A methionine on a loop of the target, flanked by a lysine and a valine, offered a flexible, greasy side chain for a binder to close around. The target was a Gar1/Naf1 family protein from Heimdallarchaeum, and the binder was a 112-residue nanobody. All structures and outcomes here were computed rather than measured, so each verdict on binding is a prediction drawn from a modelled interface.

Target sequence: MSAPPIKKLGRFLHISDLGNLIIKSPDKLPKIGSAVVTEKMVHIGVVNDIFGPVKAPYVSVKLKEGAQEYLSPETILYSLQPKKKRKQKKKRFK

Starting nanobody: EVQLVESGGGLVQAGGSLRLSCVASGITISDDVVAWYRQPPGNERDWVATIYRGNTNYADSVKGRFTVSRDNAKNTLYLQMNSLEPEDTATYYCWDLYYRIWGQGTLVTVSS

Backbone model:
């Protein structure tokens, strides 16, 4: 059985002046606060902003300390969807 | 009250084996992304291994020597470490991604 969906973000474009990882126009946008992982499920940071054009947004990821060790131009990044246990901390939108 | 507690560390000779345990309380880790990290003396924490459901991944430096596993009934994560080398000397930490919490660590010292 598959886990809750993991959204592919793709490769990063660059690291910003503030040290955040910038991903251009992923097919599926993550929620702010989502954990970001590599293909090996190594946690490298959290989504802290989504900005830019409506049709071609950028995703900003605040990196954990030491995360750059696990990143290369070829690294494919993913975001993790919240699970049922997160209802203790989550907000509900209607 | 949410807590991860590592144990099983100690002094071992090169070529030896150790099994680390991480017991979770206040949360259930069975569906979480959980991982082992290690911090060598004077260095940053390095990723070692991750388990998510039935999928495991390892740092290149430990692949083939270390095995991560989970016992859901005991709410416990394990790290079996074989063929230990002096370079494996570190404090080993358990980590849960969804709660973003660390254990206090357990020291592993590998002597030549």
């Amino acid at each position: 059985m598959s886990a809750p969906p993991i959204k592919k973000l793709g490769r990063f474009l660059h690291i910003s002046d503030l040290g955040n990882l910038i991903i251009k126009s992923p097919d599926k946008l993550p929620k702010i606060g989502s954990a970001v992982v590599t293909e090996k499920m190594v946690h490298i940071g959290v989504v802290n902003d989504i900005f830019g054009p409506v049709k071609a947004p950028y995703v900003s990821v605040k990196l954990k300390e030491g995360a750059q060790e696990y990143l290369s131009p070829e690294t494919i990044l993913y975001s993790l969807q919240p699970k049922k246990k997160r209802k203790q901390k989550k907000k509900r939108f209607k | 009250e949410v807590q991860l507690v590592e144990s099983g560390g100690g002094l071992v000779q090169a070529g030896g084996s150790l099994r680390l345990s991480c017991v979770a309380s206040g949360i259930t880790i069975s569906d979480d992304v959980v991982a082992w990290y290690r911090q060598p003396p004077g260095n940053e924490r390095d990723w070692v291994a991750t388990i998510y459901r039935g999928n495991t991944n390892y740092a290149d430096s430990v692949k083939g020597r270390f095995t991560v596993s989970r016992d859901n009934a005991k709410n416990t994560l394990y790290l079996q470490m074989n063929s230990l080398e002096p370079e494996d000397t570190a404090t080993y930490y358990c980590w849960d991604l969804y709660y973003r919490i660390w254990g206090q660590g357990t020291l592993v010292t590998v002597s030549s």

Numbering ran sequentially along each chain and followed no antibody scheme. In the starting model, that methionine, Met41, lay against the binder's Val33, Thr50 and Tyr52, while the binder's Trp47 covered target Lys40, Val42 and Tyr70. Each variant was made from the best design so far, called the template, and compared with it.

With Y58R, predicted affinity for the target decreased relative to the starting template. In the binder's CDR2, Tyr58 had only grazed target Lys40. Arginine may have brought a like charge too near that lysine, but the variant could not be placed reliably enough to tell.

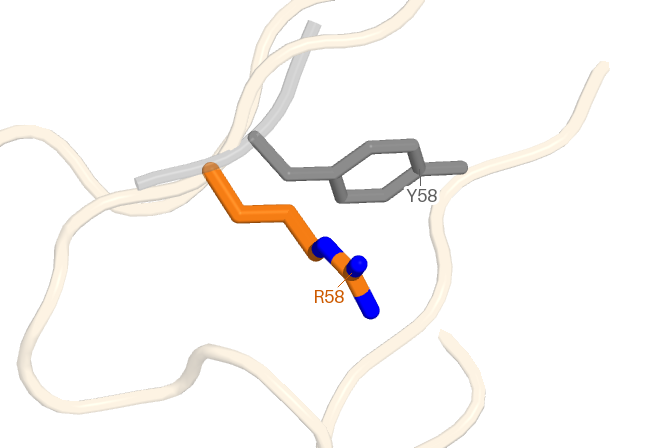
Y58R is shown with the old side chain in gray and the new one in orange; target residues, blue in close-ups, were too distant to draw here. Only one of the repeated predictions is pictured each time, with dashes for its possible hydrogen bonds; the text follows the consensus of the predictions, so the two can differ.

The variant with T28F and I29P seemingly had far lower predicted affinity than the template. Neither CDR1 residue had been in steady contact with the target, and no dependable pose emerged, so contacts did not explain the loss. Proline might have distorted the loop, though its effect could not be separated from that of the phenylalanine.

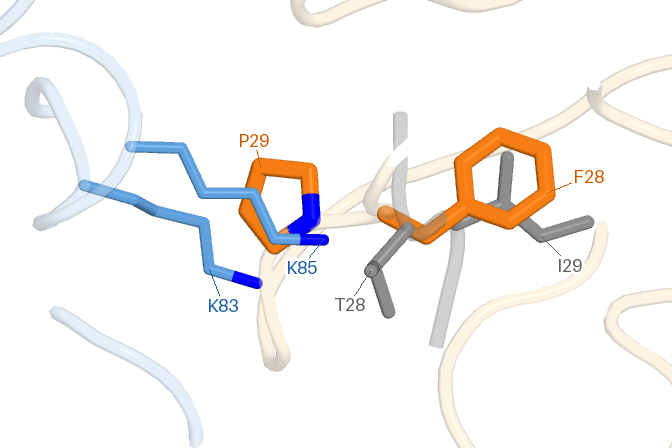
T28F and I29P are laid onto the template's pose, with target Lys83 and Lys85.

The predicted effect of Y99Q on binding was strongly negative. Tyr99 in CDR3 had rested against target Lys85, and with glutamine the binder found no clear position. An aromatic ring offers a broad face to the hydrocarbon stem of a lysine, which a flexible amide probably could not match.

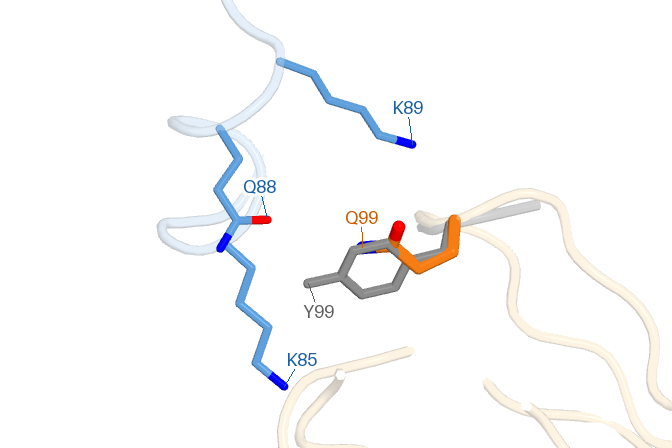
Y99Q is laid onto the template's pose beside target Lys85, Gln88 and Lys89.

Carrying D32A, the binder formed a modelled interaction much weaker than the template's. Asp32 in CDR1 had only brushed target Lys83, and the alanine variant's placement was uncertain. So light a contact hardly explained the drop, although the carboxylate may have attracted the target's lysine-rich tail from a distance.

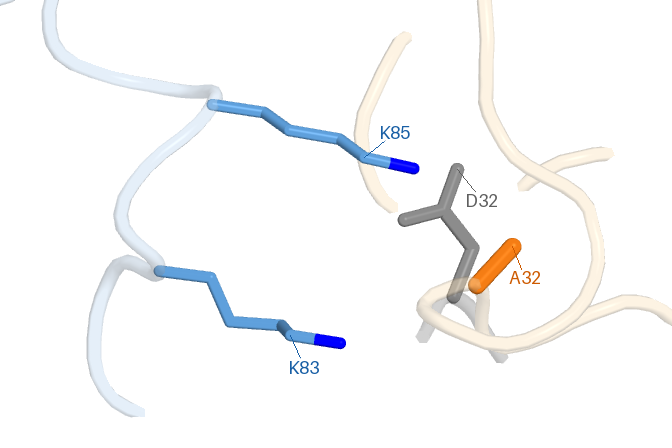
D32A is overlaid on the template's pose near target Lys83 and Lys85.

The Y99K variant performed far worse than the template in the prediction. It removed the ring that had leaned on target Lys85 and gave no trustworthy pose. A positive charge seemed ill suited to that basic stretch, but neutral glutamine had also fared badly, making loss of the ring the simpler shared explanation.

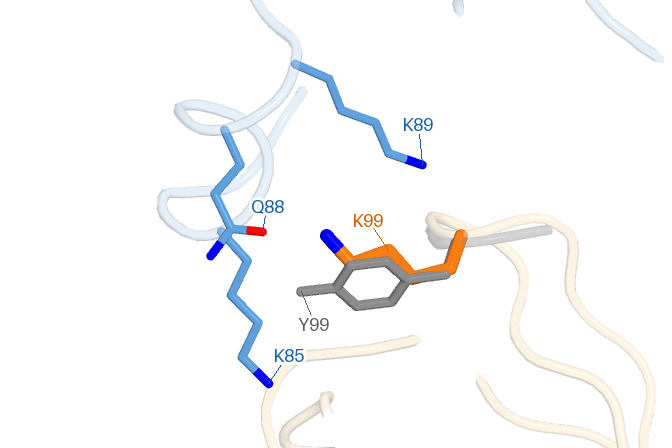
Y99K is overlaid on the template's pose with target Lys85, Gln88 and Lys89.

The outcome of D32S with Y52K was a predicted loss of binding. The binder's Asp32 had skimmed target Lys83, and its Tyr52, in CDR2, had lain against target Ile6 and Met41. The new contacts could not be assigned. Lysine seemed a poor partner for those nonpolar side chains, but either replacement could have been responsible.

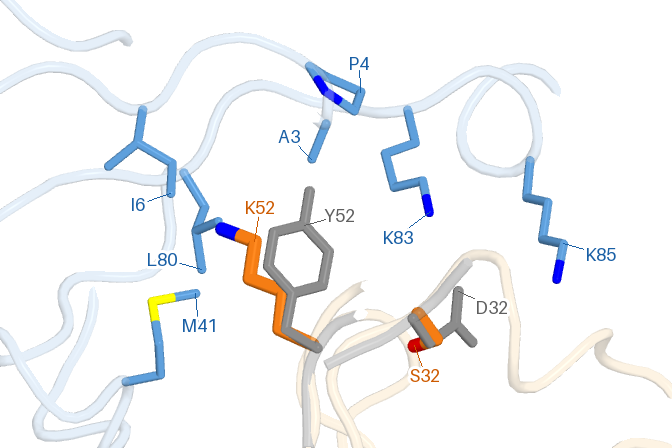
D32S and Y52K are laid onto the template's pose, with target residues including Ile6, Met41 and Lys83.

Following Y52T, computed affinity fell sharply from the template's level. This time the ring covering target Ile6 and Met41 was the only thing changed, and no convincing complex resulted. Threonine kept a hydroxyl but had far less reach, which suggested that the patch needed a large packing surface.

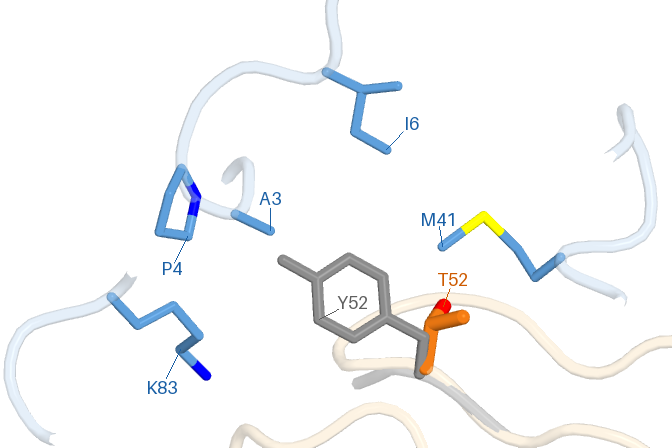
Y52T is laid onto the template's pose among target Ala3, Pro4, Ile6, Met41 and Lys83.

The L97F variant's predicted affinity appeared much lower than the template's. Leu97 in CDR3 had fitted against target Ala35 and His43, whereas the phenylalanine variant had no well-defined pose. Both side chains are hydrophobic, so the likely difficulty was the size and flat shape of the ring.

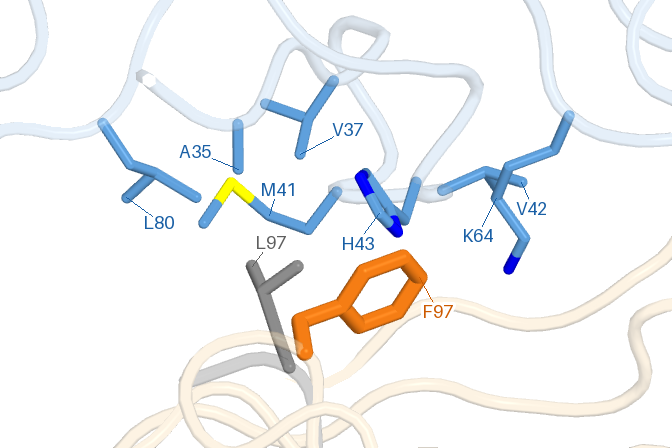
L97F is overlaid on the template's pose, with target residues including Ala35, Val37, His43 and Leu80.

N57T had a negative effect on predicted binding. Asn57 in CDR2 had lain alongside target Lys40, and the contacts of threonine could not be established. Branching next to the backbone may have suited the spot less well, even in a polar residue of similar size.

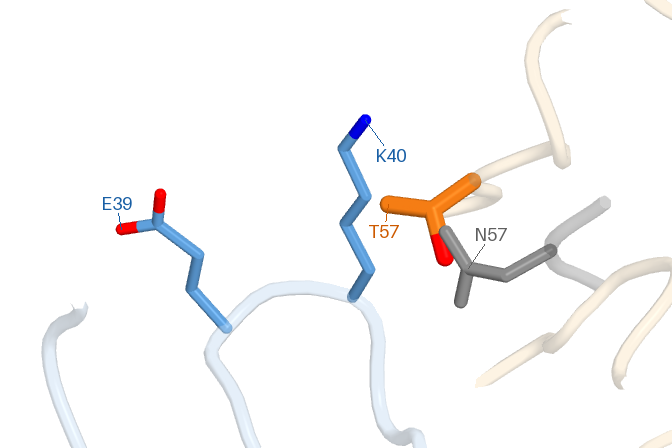
N57T is shown with target Glu39 and Lys40.

With D32S and L97M, the binder was expected to hold the target far more weakly than the template did. The replacements altered the light touch on target Lys83 and the packing against target Ala35 and His43, leaving the pose unresolved. Methionine is more flexible than leucine and may have fitted less snugly, but removing the binder's Asp32 had already proved costly alone.

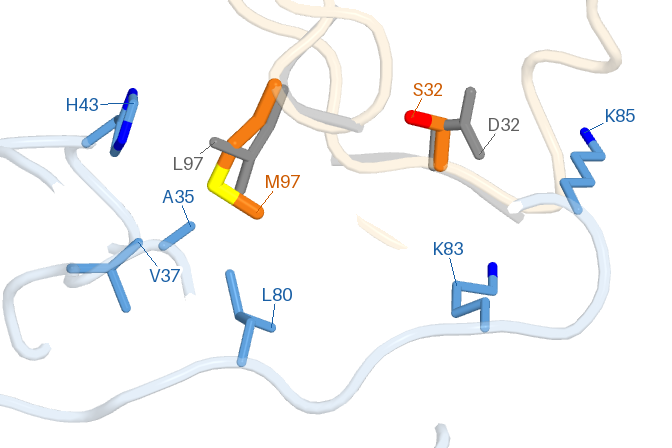
D32S and L97M are laid onto the template's pose, with target residues including Ala35, His43 and Lys83.

Against the target, the I29W variant was predicted to perform worse than the template. The binder's Ile29 had made no lasting target contact, and the variant could not be positioned with confidence. Contacts offered no explanation, though the bulky indole might have disturbed CDR1.

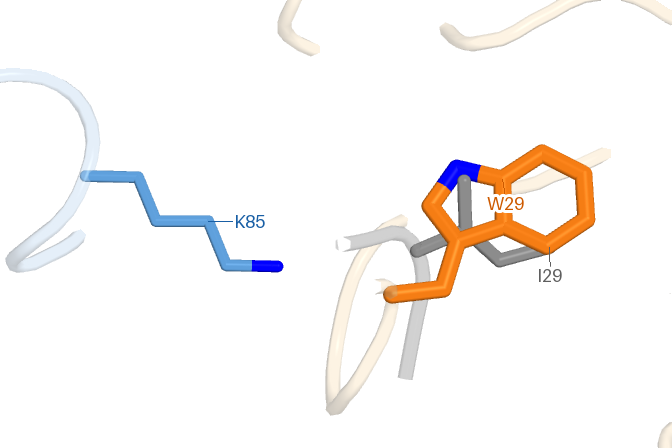
I29W is overlaid on the template's pose with target Lys85.

The outcome of I29L with Y99F was a large gain in predicted binding, and this variant became the template. The binder's Leu29, like the isoleucine before it, had no steady target contact. Its Phe99 lay against target Met1 and Lys83, whereas tyrosine had met Lys85. The pose shifted, and the binder's Tyr98 gained packing against target Ala3 and Leu80. Keeping the ring while shedding the hydroxyl may have let CDR3 settle differently, but neither replacement was tested alone, so the credit belonged to the pair.

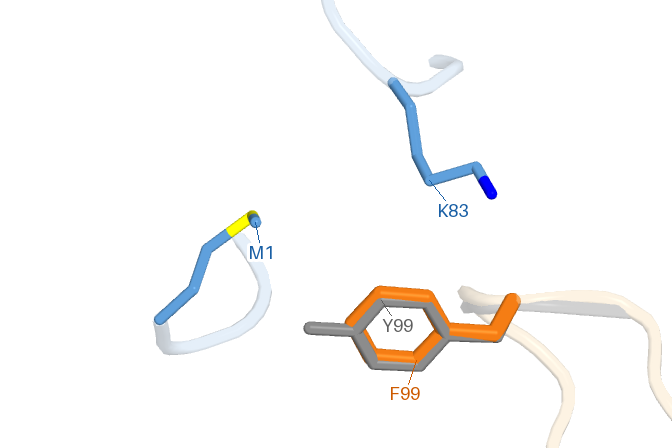
Y99F is shown with target Met1 and Lys83, with the old binder laid onto the new pose.

After Y98F and F99W, predicted affinity decreased steeply against the new template. The binder's Phe98 kept the tyrosine's packing against target Ala3, Pro4, Leu80 and Lys83 and added a backbone hydrogen bond with Lys83. Its Trp99 still met target Lys83 but no longer Met1. Elsewhere, binder Asp32 gained a salt bridge to target Lys83, and binder Arg100 reached target Pro82. These mostly added contacts did not account for the loss, a reminder that a busier interface need not be a better one.

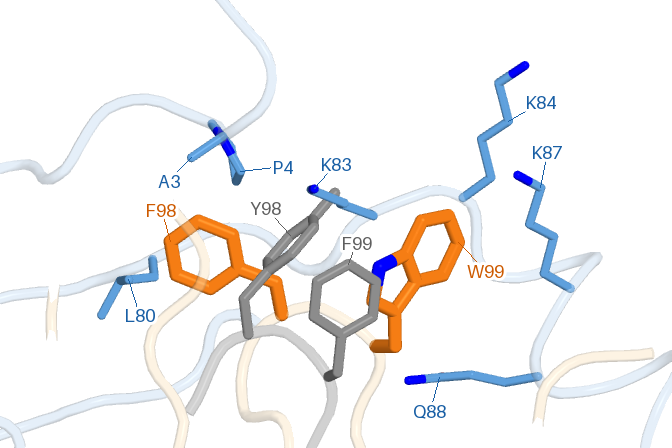
Y98F and F99W are shown with target residues including Ala3, Pro4, Leu80 and Lys83.

The variant with L97S and R100Y seemed to have far lower computed affinity than the template. In CDR3, Leu97 had nestled among target Ala35, Val37, His43 and Leu80, while Arg100 had touched target Ala35 and hydrogen-bonded to the backbone of target Gly33. No reliable arrangement was found for the variant. Small, polar serine probably left a largely hydrophobic patch uncovered, although the tyrosine could also have contributed.

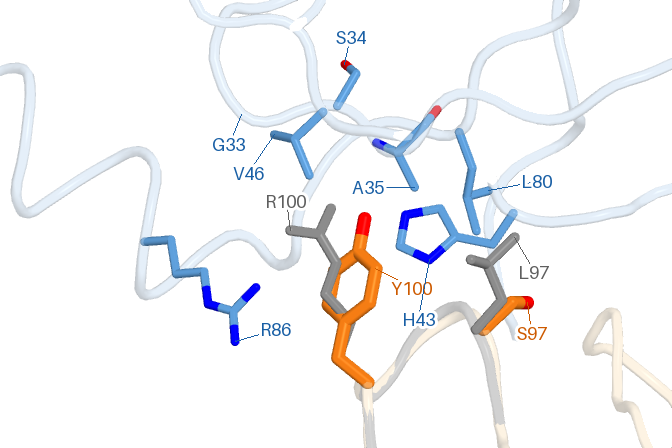
L97S and R100Y are laid onto the template's pose, with target residues including Gly33, Ala35, His43 and Leu80.

The effect of T50S on predicted binding was positive, and the replacement joined I29L and Y99F in the template. Thr50 in CDR2 had simply rested on target Met41. Serine kept that contact and added hydrogen bonds to the backbone of target Lys40 and Met41, perhaps because losing the methyl group let the hydroxyl turn toward the loop. Target His43 also changed partners, leaving binder Leu97 for packing with binder Trp95 and a hydrogen bond between its backbone and binder Tyr37. The binder's Arg100 let go of target Gly33 and Ala35, which suggested that those contacts were dispensable.

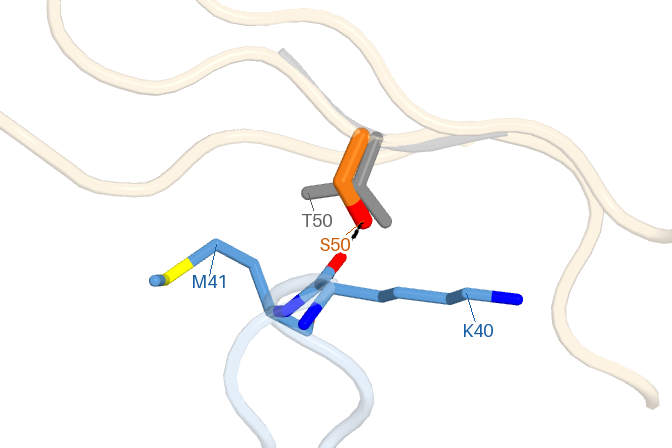
T50S is shown beside target Lys40 and Met41.

Carrying Y98F and R100Q, the binder formed a much weaker modelled interaction than the updated template. Its Phe98 retained packing against target Pro4, Leu80 and Lys83 and the backbone hydrogen bond with Lys83, but lost Ala3 and Pro82. Its Gln100 touched target Pro82 as arginine had. The pose moved, costing binder Asp32 its contact with target Ala3, binder Ser50 its packing against target Met41, and binder Tyr52 its hydrogen bond to the backbone of target Ile6. Both variants containing Y98F had fared badly, hinting at a role for the hydroxyl, though neither isolated it.

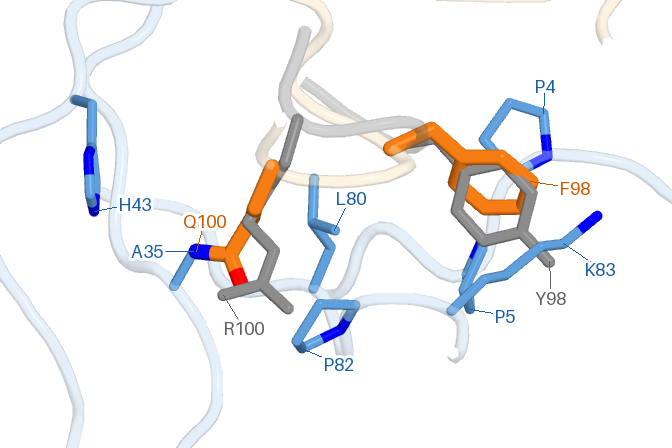
Y98F and R100Q are shown with target residues including Pro4, Leu80, Pro82 and Lys83.

The best design overall carried I29L, T50S and Y99F. It was predicted to bind far better than the starting nanobody, with moderate confidence in its modelled interface.

Final nanobody: EVQLVESGGGLVQAGGSLRLSCVASGITLSDDVVAWYRQPPGNERDWVASIYRGNTNYADSVKGRFTVSRDNAKNTLYLQMNSLEPEDTATYYCWDLYFRIWGQGTLVTVSS

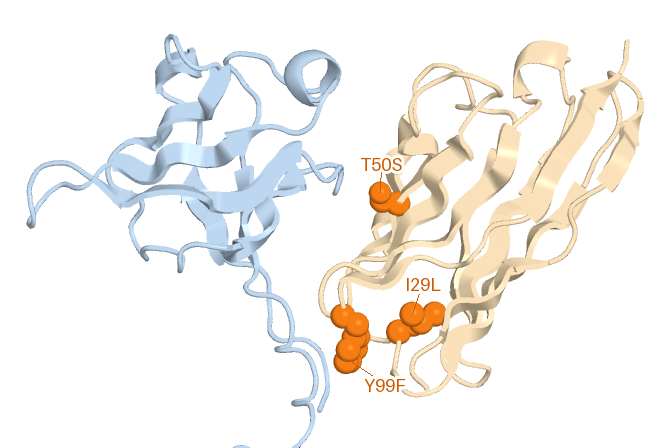
The final complex is shown with the target in pale blue, the binder in pale orange and the side chains changed by I29L, T50S and Y99F as orange spheres.

The predictions favored a binder that enclosed the target's loop from Lys40 to His43 with both packing and hydrogen bonds to its backbone. Around target Met41, the binder did best with Val33, a small hydroxyl-bearing Ser50 and a large aromatic Tyr52, which also reached target Ile6. Asparagine was preferred to threonine at binder position 57, beside target Lys40. The binder's Trp47 covered target Lys40, Val42 and Tyr70, and its Tyr37 and Trp95 met target His43, although these residues, like Val33, were never varied.

In CDR3, the predictions favored leucine at 97 against target Val37 and Leu80, tyrosine at 98 bridging the target's N-terminal segment and its Leu80 to Lys83 stretch, and phenylalanine at 99 against target Lys83, accompanied by Leu29 in CDR1. They also favored keeping the binder's Asp32 and Tyr58, however slight their starting contacts looked. They argued against a ring at binder position 97, glutamine or lysine at 99, a short side chain at 52 and tryptophan at 29, and, less certainly, against removing the hydroxyl of Tyr98.